User: The target is the probable chemoreceptor glutamine deamidase CheD from Desulfocurvibacter africanus.

Target sequence: MPRIRTDGHPAGQCSSSGSVGSGPRVQGEVVILGVGAFGVTPRQNGSLRTLALGSCVALILHHRERAFAGMVHIALPDSAINPARAIELPGYFVNTGVEALMRAMAKFADDLPVGLTACLVGGANVLKAGSLFNIGEKNVAALRKELSRRRFTTLMEDVGGTISRSVQVDAATGCVLITSPGRESWEVRP

Starting minibinder: SALEVARRPVEEYVRMRRAGDAGTQDTVARGRSLFNLLEALADSDDPRDREVQRRALAALRRLLAQ

Here is the predicted structure of the unmutated complex.
Amino acid sequence: MPRIRTDGHPAGQCSSSGSVGSGPRVQGEVVILGVGAFGVTPRQNGSLRTLALGSCVALILHHRERAFAGMVHIALPDSAINPARAIELPGYFVNTGVEALMRAMAKFADDLPVGLTACLVGGANVLKAGSLFNIGEKNVAALRKELSRRRFTTLMEDVGGTISRSVQVDAATGCVLITSPGRESWEVRP
Amino acid sequence: SALEVARRPVEEYVRMRRAGDAGTQDTVARGRSLFNLLEALADSDDPRDREVQRRALAALRRLLAQ
């Protein structure tokens, strides 16, 4: 049976320098999620990161008591426009991505969403000209609706505007650190 | 389709650049946002949506040529 060992280094904390990326010796694994990907950290270590959110939105879930986190990088609000892609990549859409992430989180705790904090990051309008369709706004609206329907009671947001965002969540602390070009990194605040 | 032609170059660009590079992060975010817009409007017969698609595709081609 293969065994994965932690080298005893403290898990990386979410910090203001999180955009520097994982050093060669990051002991609490940093998993980078691409568009439409989702994942859940192992308990009490690790981080999830996703990059270059424009109109896309990251949904981040953190269970403080059990110290694990989940993330999904969502591109579009509704799987109806491409059901085949939703089968291959459920995280690509709000409706299928929230369902997939919640199902994955449920392996680590009972009675979800009890105990979870949700955070939305991204959903910006990074396109300059004539954007009659604000995909970012549509993604955020769909996520708010889906989380409300699922009875989430704690939702943090850093959404909208015109800036791109990269984001990382630390499983141990639930710290959500954002980086954007030309700005110092910052944490999402309640 | 235009969506398929555009998808691979944007994904490859992301792999070739690192997070935190100011030019790269914004470029990747804009490229993905243009692609998402094209996908969202792909089946629309509305003339305004088709014009948006045309402009988005042109913008994406210019972005990828940099």

Model: All structures and outcomes here are computed predictions, judged at the binding interface, rather than measurements.

User: What's the binding verdict on E12R in the binder?

Model: Unfavorable: much weaker predicted binding. Neither Glu12 nor Arg12, in helix 1, makes a lasting target contact, yet the binder shifts and its Gln25 loses packing against target Ala52 and hydrogen bonds to Ser164 and Ser166. The charge reversal may act indirectly, but the contacts don't show how. The starting design remains the running best.

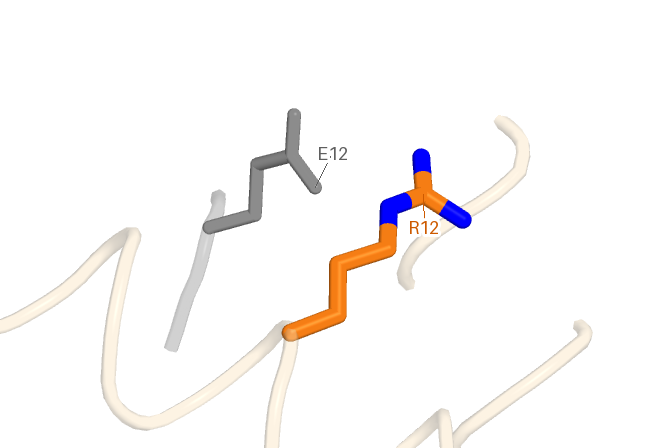
E12R, with the old binder overlaid on the new pose, the old side chain gray and the new orange; target residues, blue in close-ups, are too distant to appear. The close-ups each come from a single predicted structure, whose polar contacts are dashed; the text follows the consensus of the predictions, so the two can differ.

User: Can A22V be regarded as beneficial for engagement of the target?

Model: No, it is predicted to be inconsequential. Alanine and valine at this binder loop position both rest against target Pro181, so the extra bulk finds no new partner. Ala22 stays.

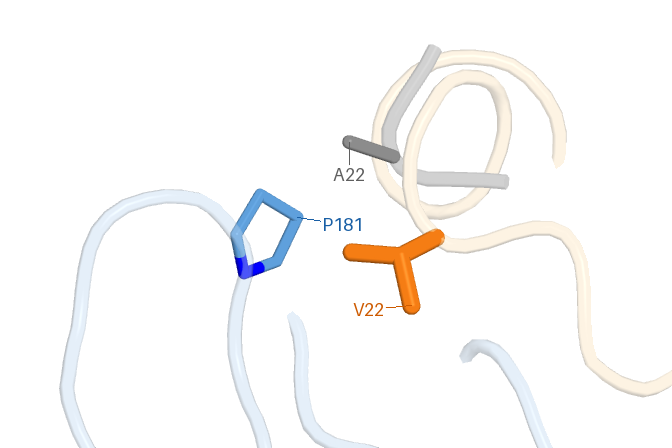
A22V beside target Pro181, with the old binder overlaid on the new pose.

User: Is A29I likely to be harmful to binding?

Model: Yes, it is predicted to be harmful, and is dropped. Binder Ala29, in helix 2, sits against target Ala52, whereas isoleucine meets Ser164. The pose shifts, and binder Gln25 again loses its hold on target Ala52, Ser164 and Ser166. The branched side chain probably needs more room than this spot offers.

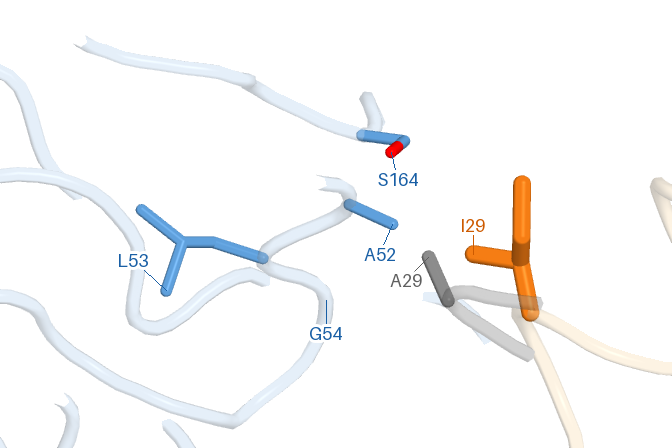
A29I with target Ala52, Leu53, Gly54 and Ser164.

User: What's the verdict on A40Y?

Model: Favorable: stronger predicted binding. Binder Ala40, in helix 2, only grazes target Leu76, Ile81 and Ile135. Tyrosine packs against these and also reaches Pro77 and Lys138, so its ring seems to fill a largely hydrophobic hollow that a methyl group leaves empty. This mutation joins the running best.

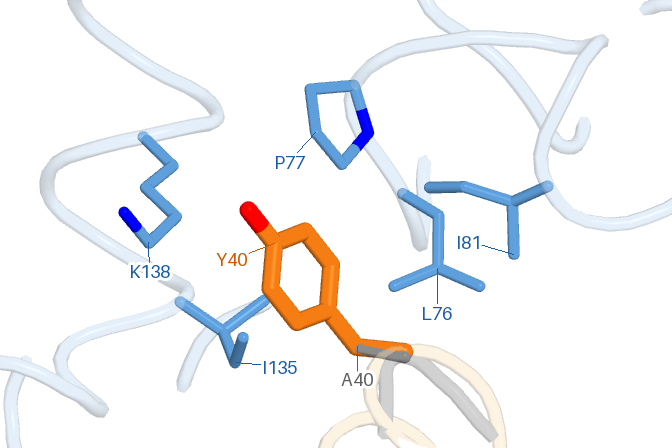
A40Y among target Leu76, Pro77, Ile81, Ile135 and Lys138.

User: Can L41Y be regarded as beneficial?

Model: No, modelled binding is about the same. Binder Leu41, in helix 2, lies against target Phe133; tyrosine instead leans on Leu132 and hydrogen-bonds to its backbone. That looks like an even trade, and Leu41 stays.

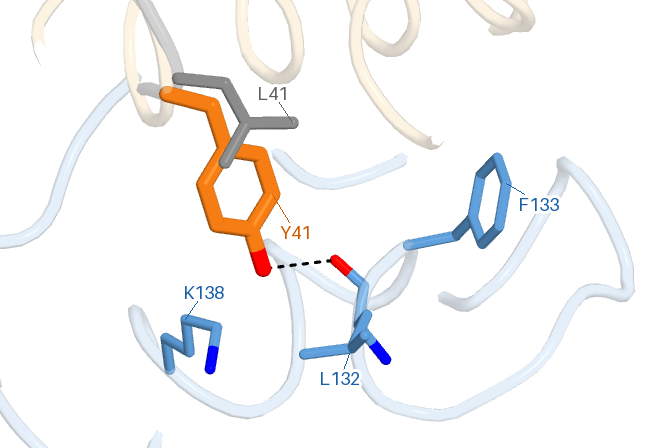
L41Y with target Leu132, Phe133 and Lys138.

User: Is A29L+N36L+Y40F likely to be harmful?

Model: Yes, predicted binding is far weaker, so the running best stands. Binder Leu29 still touches target Ala52, but binder Gln25 loses contact with Ala52 and its bond to Ser164. Binder Leu36 packs against target Ala75, Leu76 and Tyr92, but cannot make asparagine's hydrogen bonds to Ser55 and the Ala75 backbone. Binder Phe40 keeps the tyrosine's partners and adds target Phe133. Crowding at position 29 would fit the A29I result, though this step cannot separate the mutations.

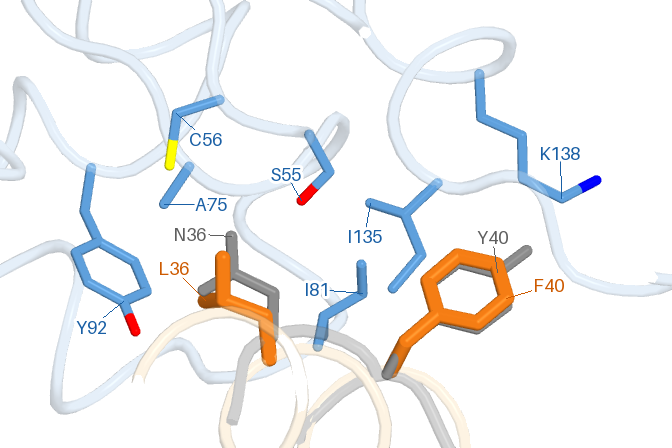
Y40F and N36L with target residues including Ser55, Ala75, Ile81, Tyr92 and Ile135.

User: What's the binding verdict on M16I+F35Y+R48D?

Model: Indifferent: no real change is predicted. Binder positions 16, in helix 1, and 48, in helix 3, have no stable target contact before or after. In helix 2, Phe35 just brushes target Tyr92, and tyrosine adds only a faint touch on Arg85. These positions appear peripheral, and none of the mutations is kept.

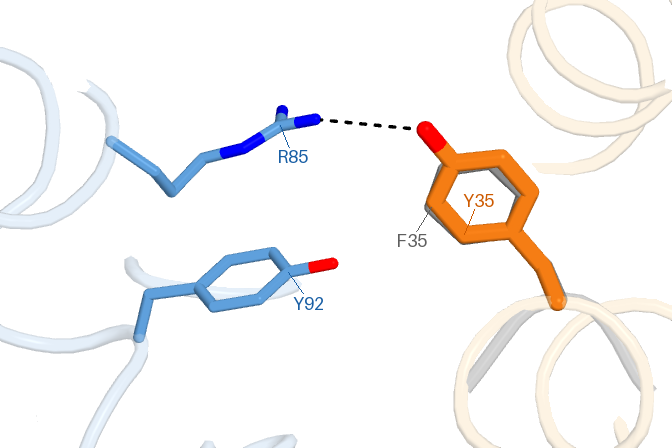
F35Y near target Arg85 and Tyr92.

User: Can L3D+V28K+D49V be regarded as beneficial for engagement?

Model: No, it is predicted to be detrimental, and is set aside. Binder Val28, in helix 2, packs against target Ala52, which the long, charged lysine hardly touches. Binder Asp49, in helix 3, contacts target Phe133, and valine does not. Position 3, in helix 1, has no regular partner either way. The lost packing may explain the decline, but no single mutation can be blamed.

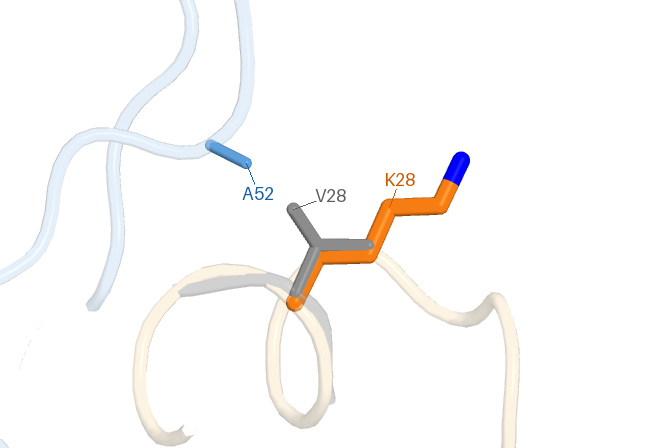
V28K beside target Ala52.

User: Is R30Y+D43H+Q53Y likely to harm binding?

Model: No, it is predicted to help, and the whole set enters the running best. In binder helix 2, Arg30 only skims target Val126 and Leu127, while Tyr30 settles against Leu127, as binder Leu37 now does too. Binder His43 lightly touches target Ile81, where aspartate had no partner, and position 53, in helix 3, stays off the interface. An aromatic ring plausibly suits the hydrophobic Leu127 better than a charged group, but the credit belongs to the combination.

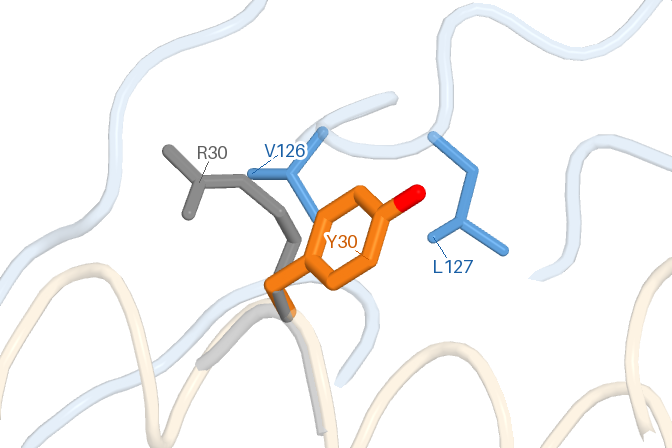
R30Y with target Val126 and Leu127.

User: What's the verdict on A29R?

Model: Unfavorable: much weaker computed binding, so Ala29 stays. Arginine keeps the contact with target Ala52 and reaches Ser164, but binder Gln25 loses its contacts with both. New packing by binder helix 1 on target Leu127 and Phe133 does not compensate. As with isoleucine and leucine, a larger residue here seems to dislodge Gln25, one helical turn away.

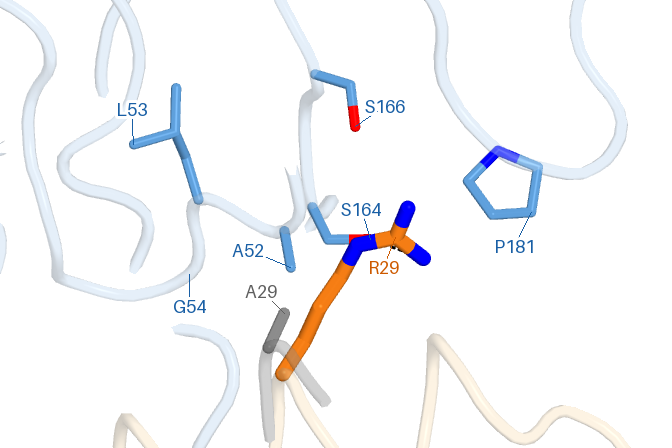
A29R with target residues including Ala52, Ser164, Ser166 and Pro181.

User: Can Y40E be regarded as beneficial?

Model: No, it is strongly detrimental in the predictions. Binder Tyr40's broad packing shrinks to a glancing contact with target Leu76, the pose moves, and binder Asn36 loses its hydrogen bond to target Ser55. A carboxylate is costly to bury and is probably a poor substitute for a ring among these nonpolar side chains. Tyr40 stays.

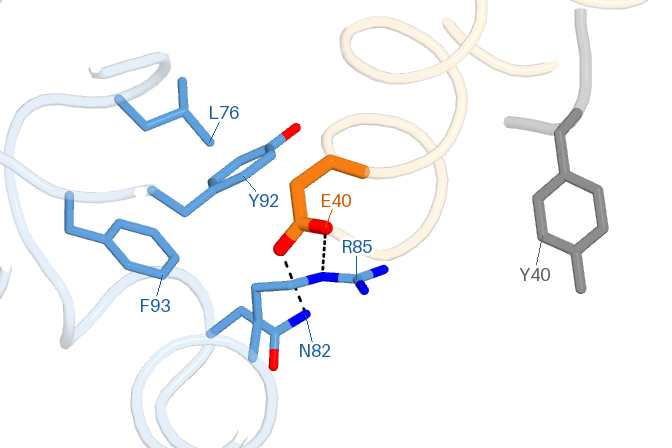
Y40E with target Leu76, Asn82, Arg85, Tyr92 and Phe93, the old binder overlaid on the new pose.

User: Is R7E+E39D+V52I likely to be harmful?

Model: No, it is expected to be neutral. In binder helix 1, R7E removes a positive charge near target Arg85. In helix 2, the shorter Asp39 forms a salt bridge with target Arg85 and still touches Leu76, but gives up glutamate's hydrogen bonds to Asn82 and Tyr92. In helix 3, Ile52 meets target Phe133 more loosely than valine does. Gains and losses may cancel, and the running best is unchanged.

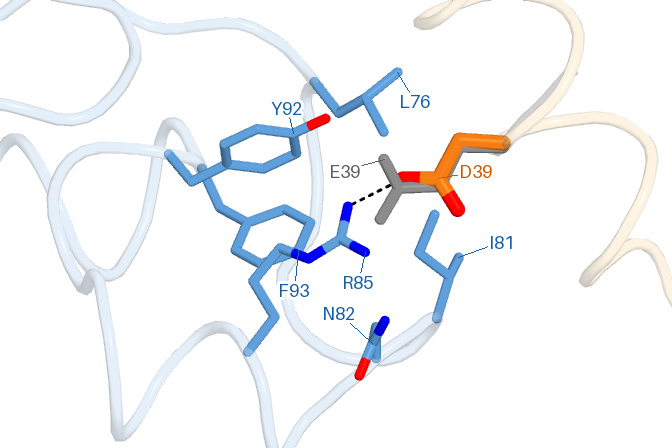
E39D with target residues including Leu76, Asn82, Arg85 and Tyr92.

User: What's the binding verdict on P9I?

Model: Favorable: stronger predicted binding, making this the running best. Binder Pro9 has no consistent target contact, whereas isoleucine packs against target Leu127. Binder Ala2, Tyr30 and His43 also gain packing on target Phe133, Val126 and Ile81 respectively, although binder Ser33 loses a bond to target Ser55 and binder Leu34 leaves Leu127. The benefit may come from better hydrophobic coverage, and perhaps from freeing helix 1 of a proline.

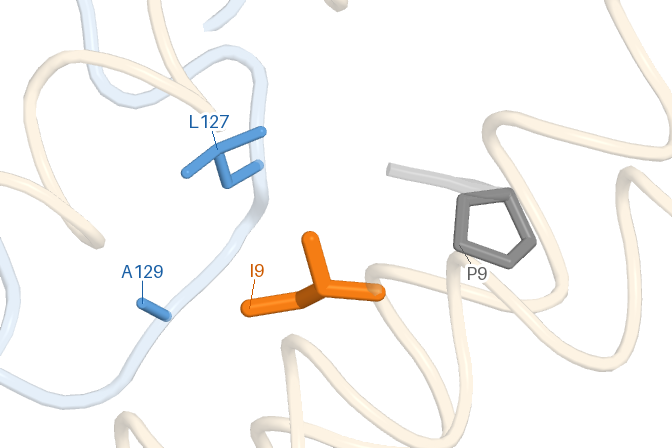
P9I near target Leu127 and Ala129, with the old binder overlaid on the new pose.

User: Can R32P be regarded as beneficial for engagement?

Model: No, it is modelled as detrimental, and Arg32 stays. This binder arginine lies against target Val35 and hydrogen-bonds to the backbone of Leu51 and Ala52. Proline does neither, and binder Gln25 also loses its bonds to target Ser164 and Ser166. Lacking a backbone amide hydrogen, proline may additionally distort helix 2.

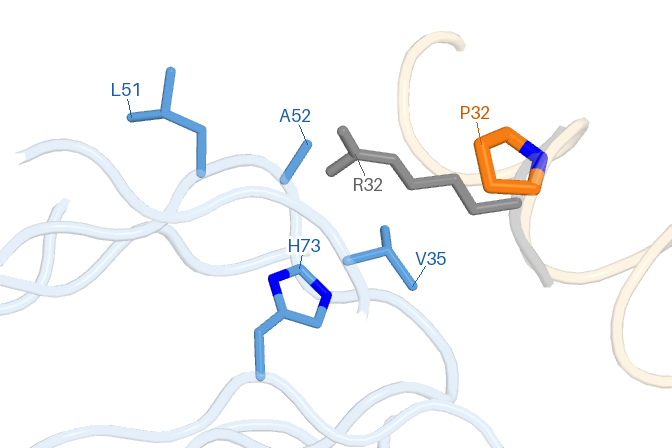
R32P with target Val35, Leu51, Ala52 and His73.

User: Is N36I likely to be harmful to binding?

Model: No, it is predicted to be neutral. Binder Asn36 hydrogen-bonds to target Ser55 and the Ala75 backbone; isoleucine loses those bonds but keeps packing on Ala75 and adds Leu76. Nonpolar contact may offset the loss, as may new bonds from binder Arg8 to the backbone of target Leu127 and Lys128. The mutation is not carried forward.

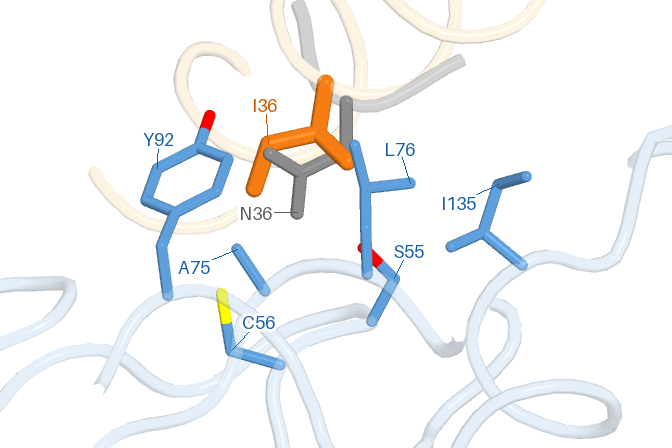
N36I with target residues including Ser55, Ala75, Leu76 and Tyr92.

User: Which design is best overall?

Model: The one carrying P9I+R30Y+A40Y+D43H+Q53Y. Its predicted binding is far better than the starting design's, and its interface is modelled with confidence.

Final sequence: SALEVARRIVEEYVRMRRAGDAGTQDTVAYGRSLFNLLEYLAHSDDPRDREVYRRALAALRRLLAQ

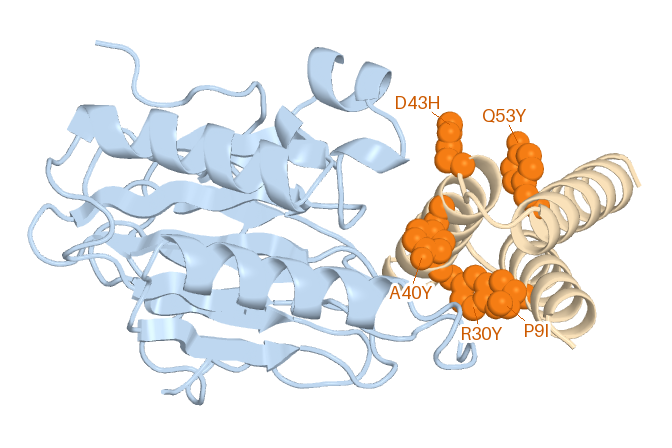
The final complex, with the target pale blue, the binder pale orange and side chains that differ from the start as orange spheres.

User: What does this target want from a binder?

Model: The predictions favor an interface carried by binder helix 2, with polar side chains supplying specific bonds. Gln25 bonds to target Ser164 and Ser166, Arg32 to the target backbone at Leu51 and Ala52, and Glu39 to target Asn82, Arg85 and Tyr92. Against target Ala52, they favor a small alanine at binder position 29, with valine alongside at 28. Position 36 accepts asparagine or isoleucine.

They also favor covering the target's hydrophobic patches: an aromatic ring at binder position 40 against target Ile81 and Ile135, isoleucine at 9 and possibly tyrosine at 30 against target Leu127, and nonpolar side chains at 37, 41 and 52 around target Phe133. They disfavor bulk at 29, glutamate at 40, proline at 32 and arginine at 12. Every step that costs binder Gln25 its bond to target Ser164 weakens predicted binding, so changes that displace it are best avoided.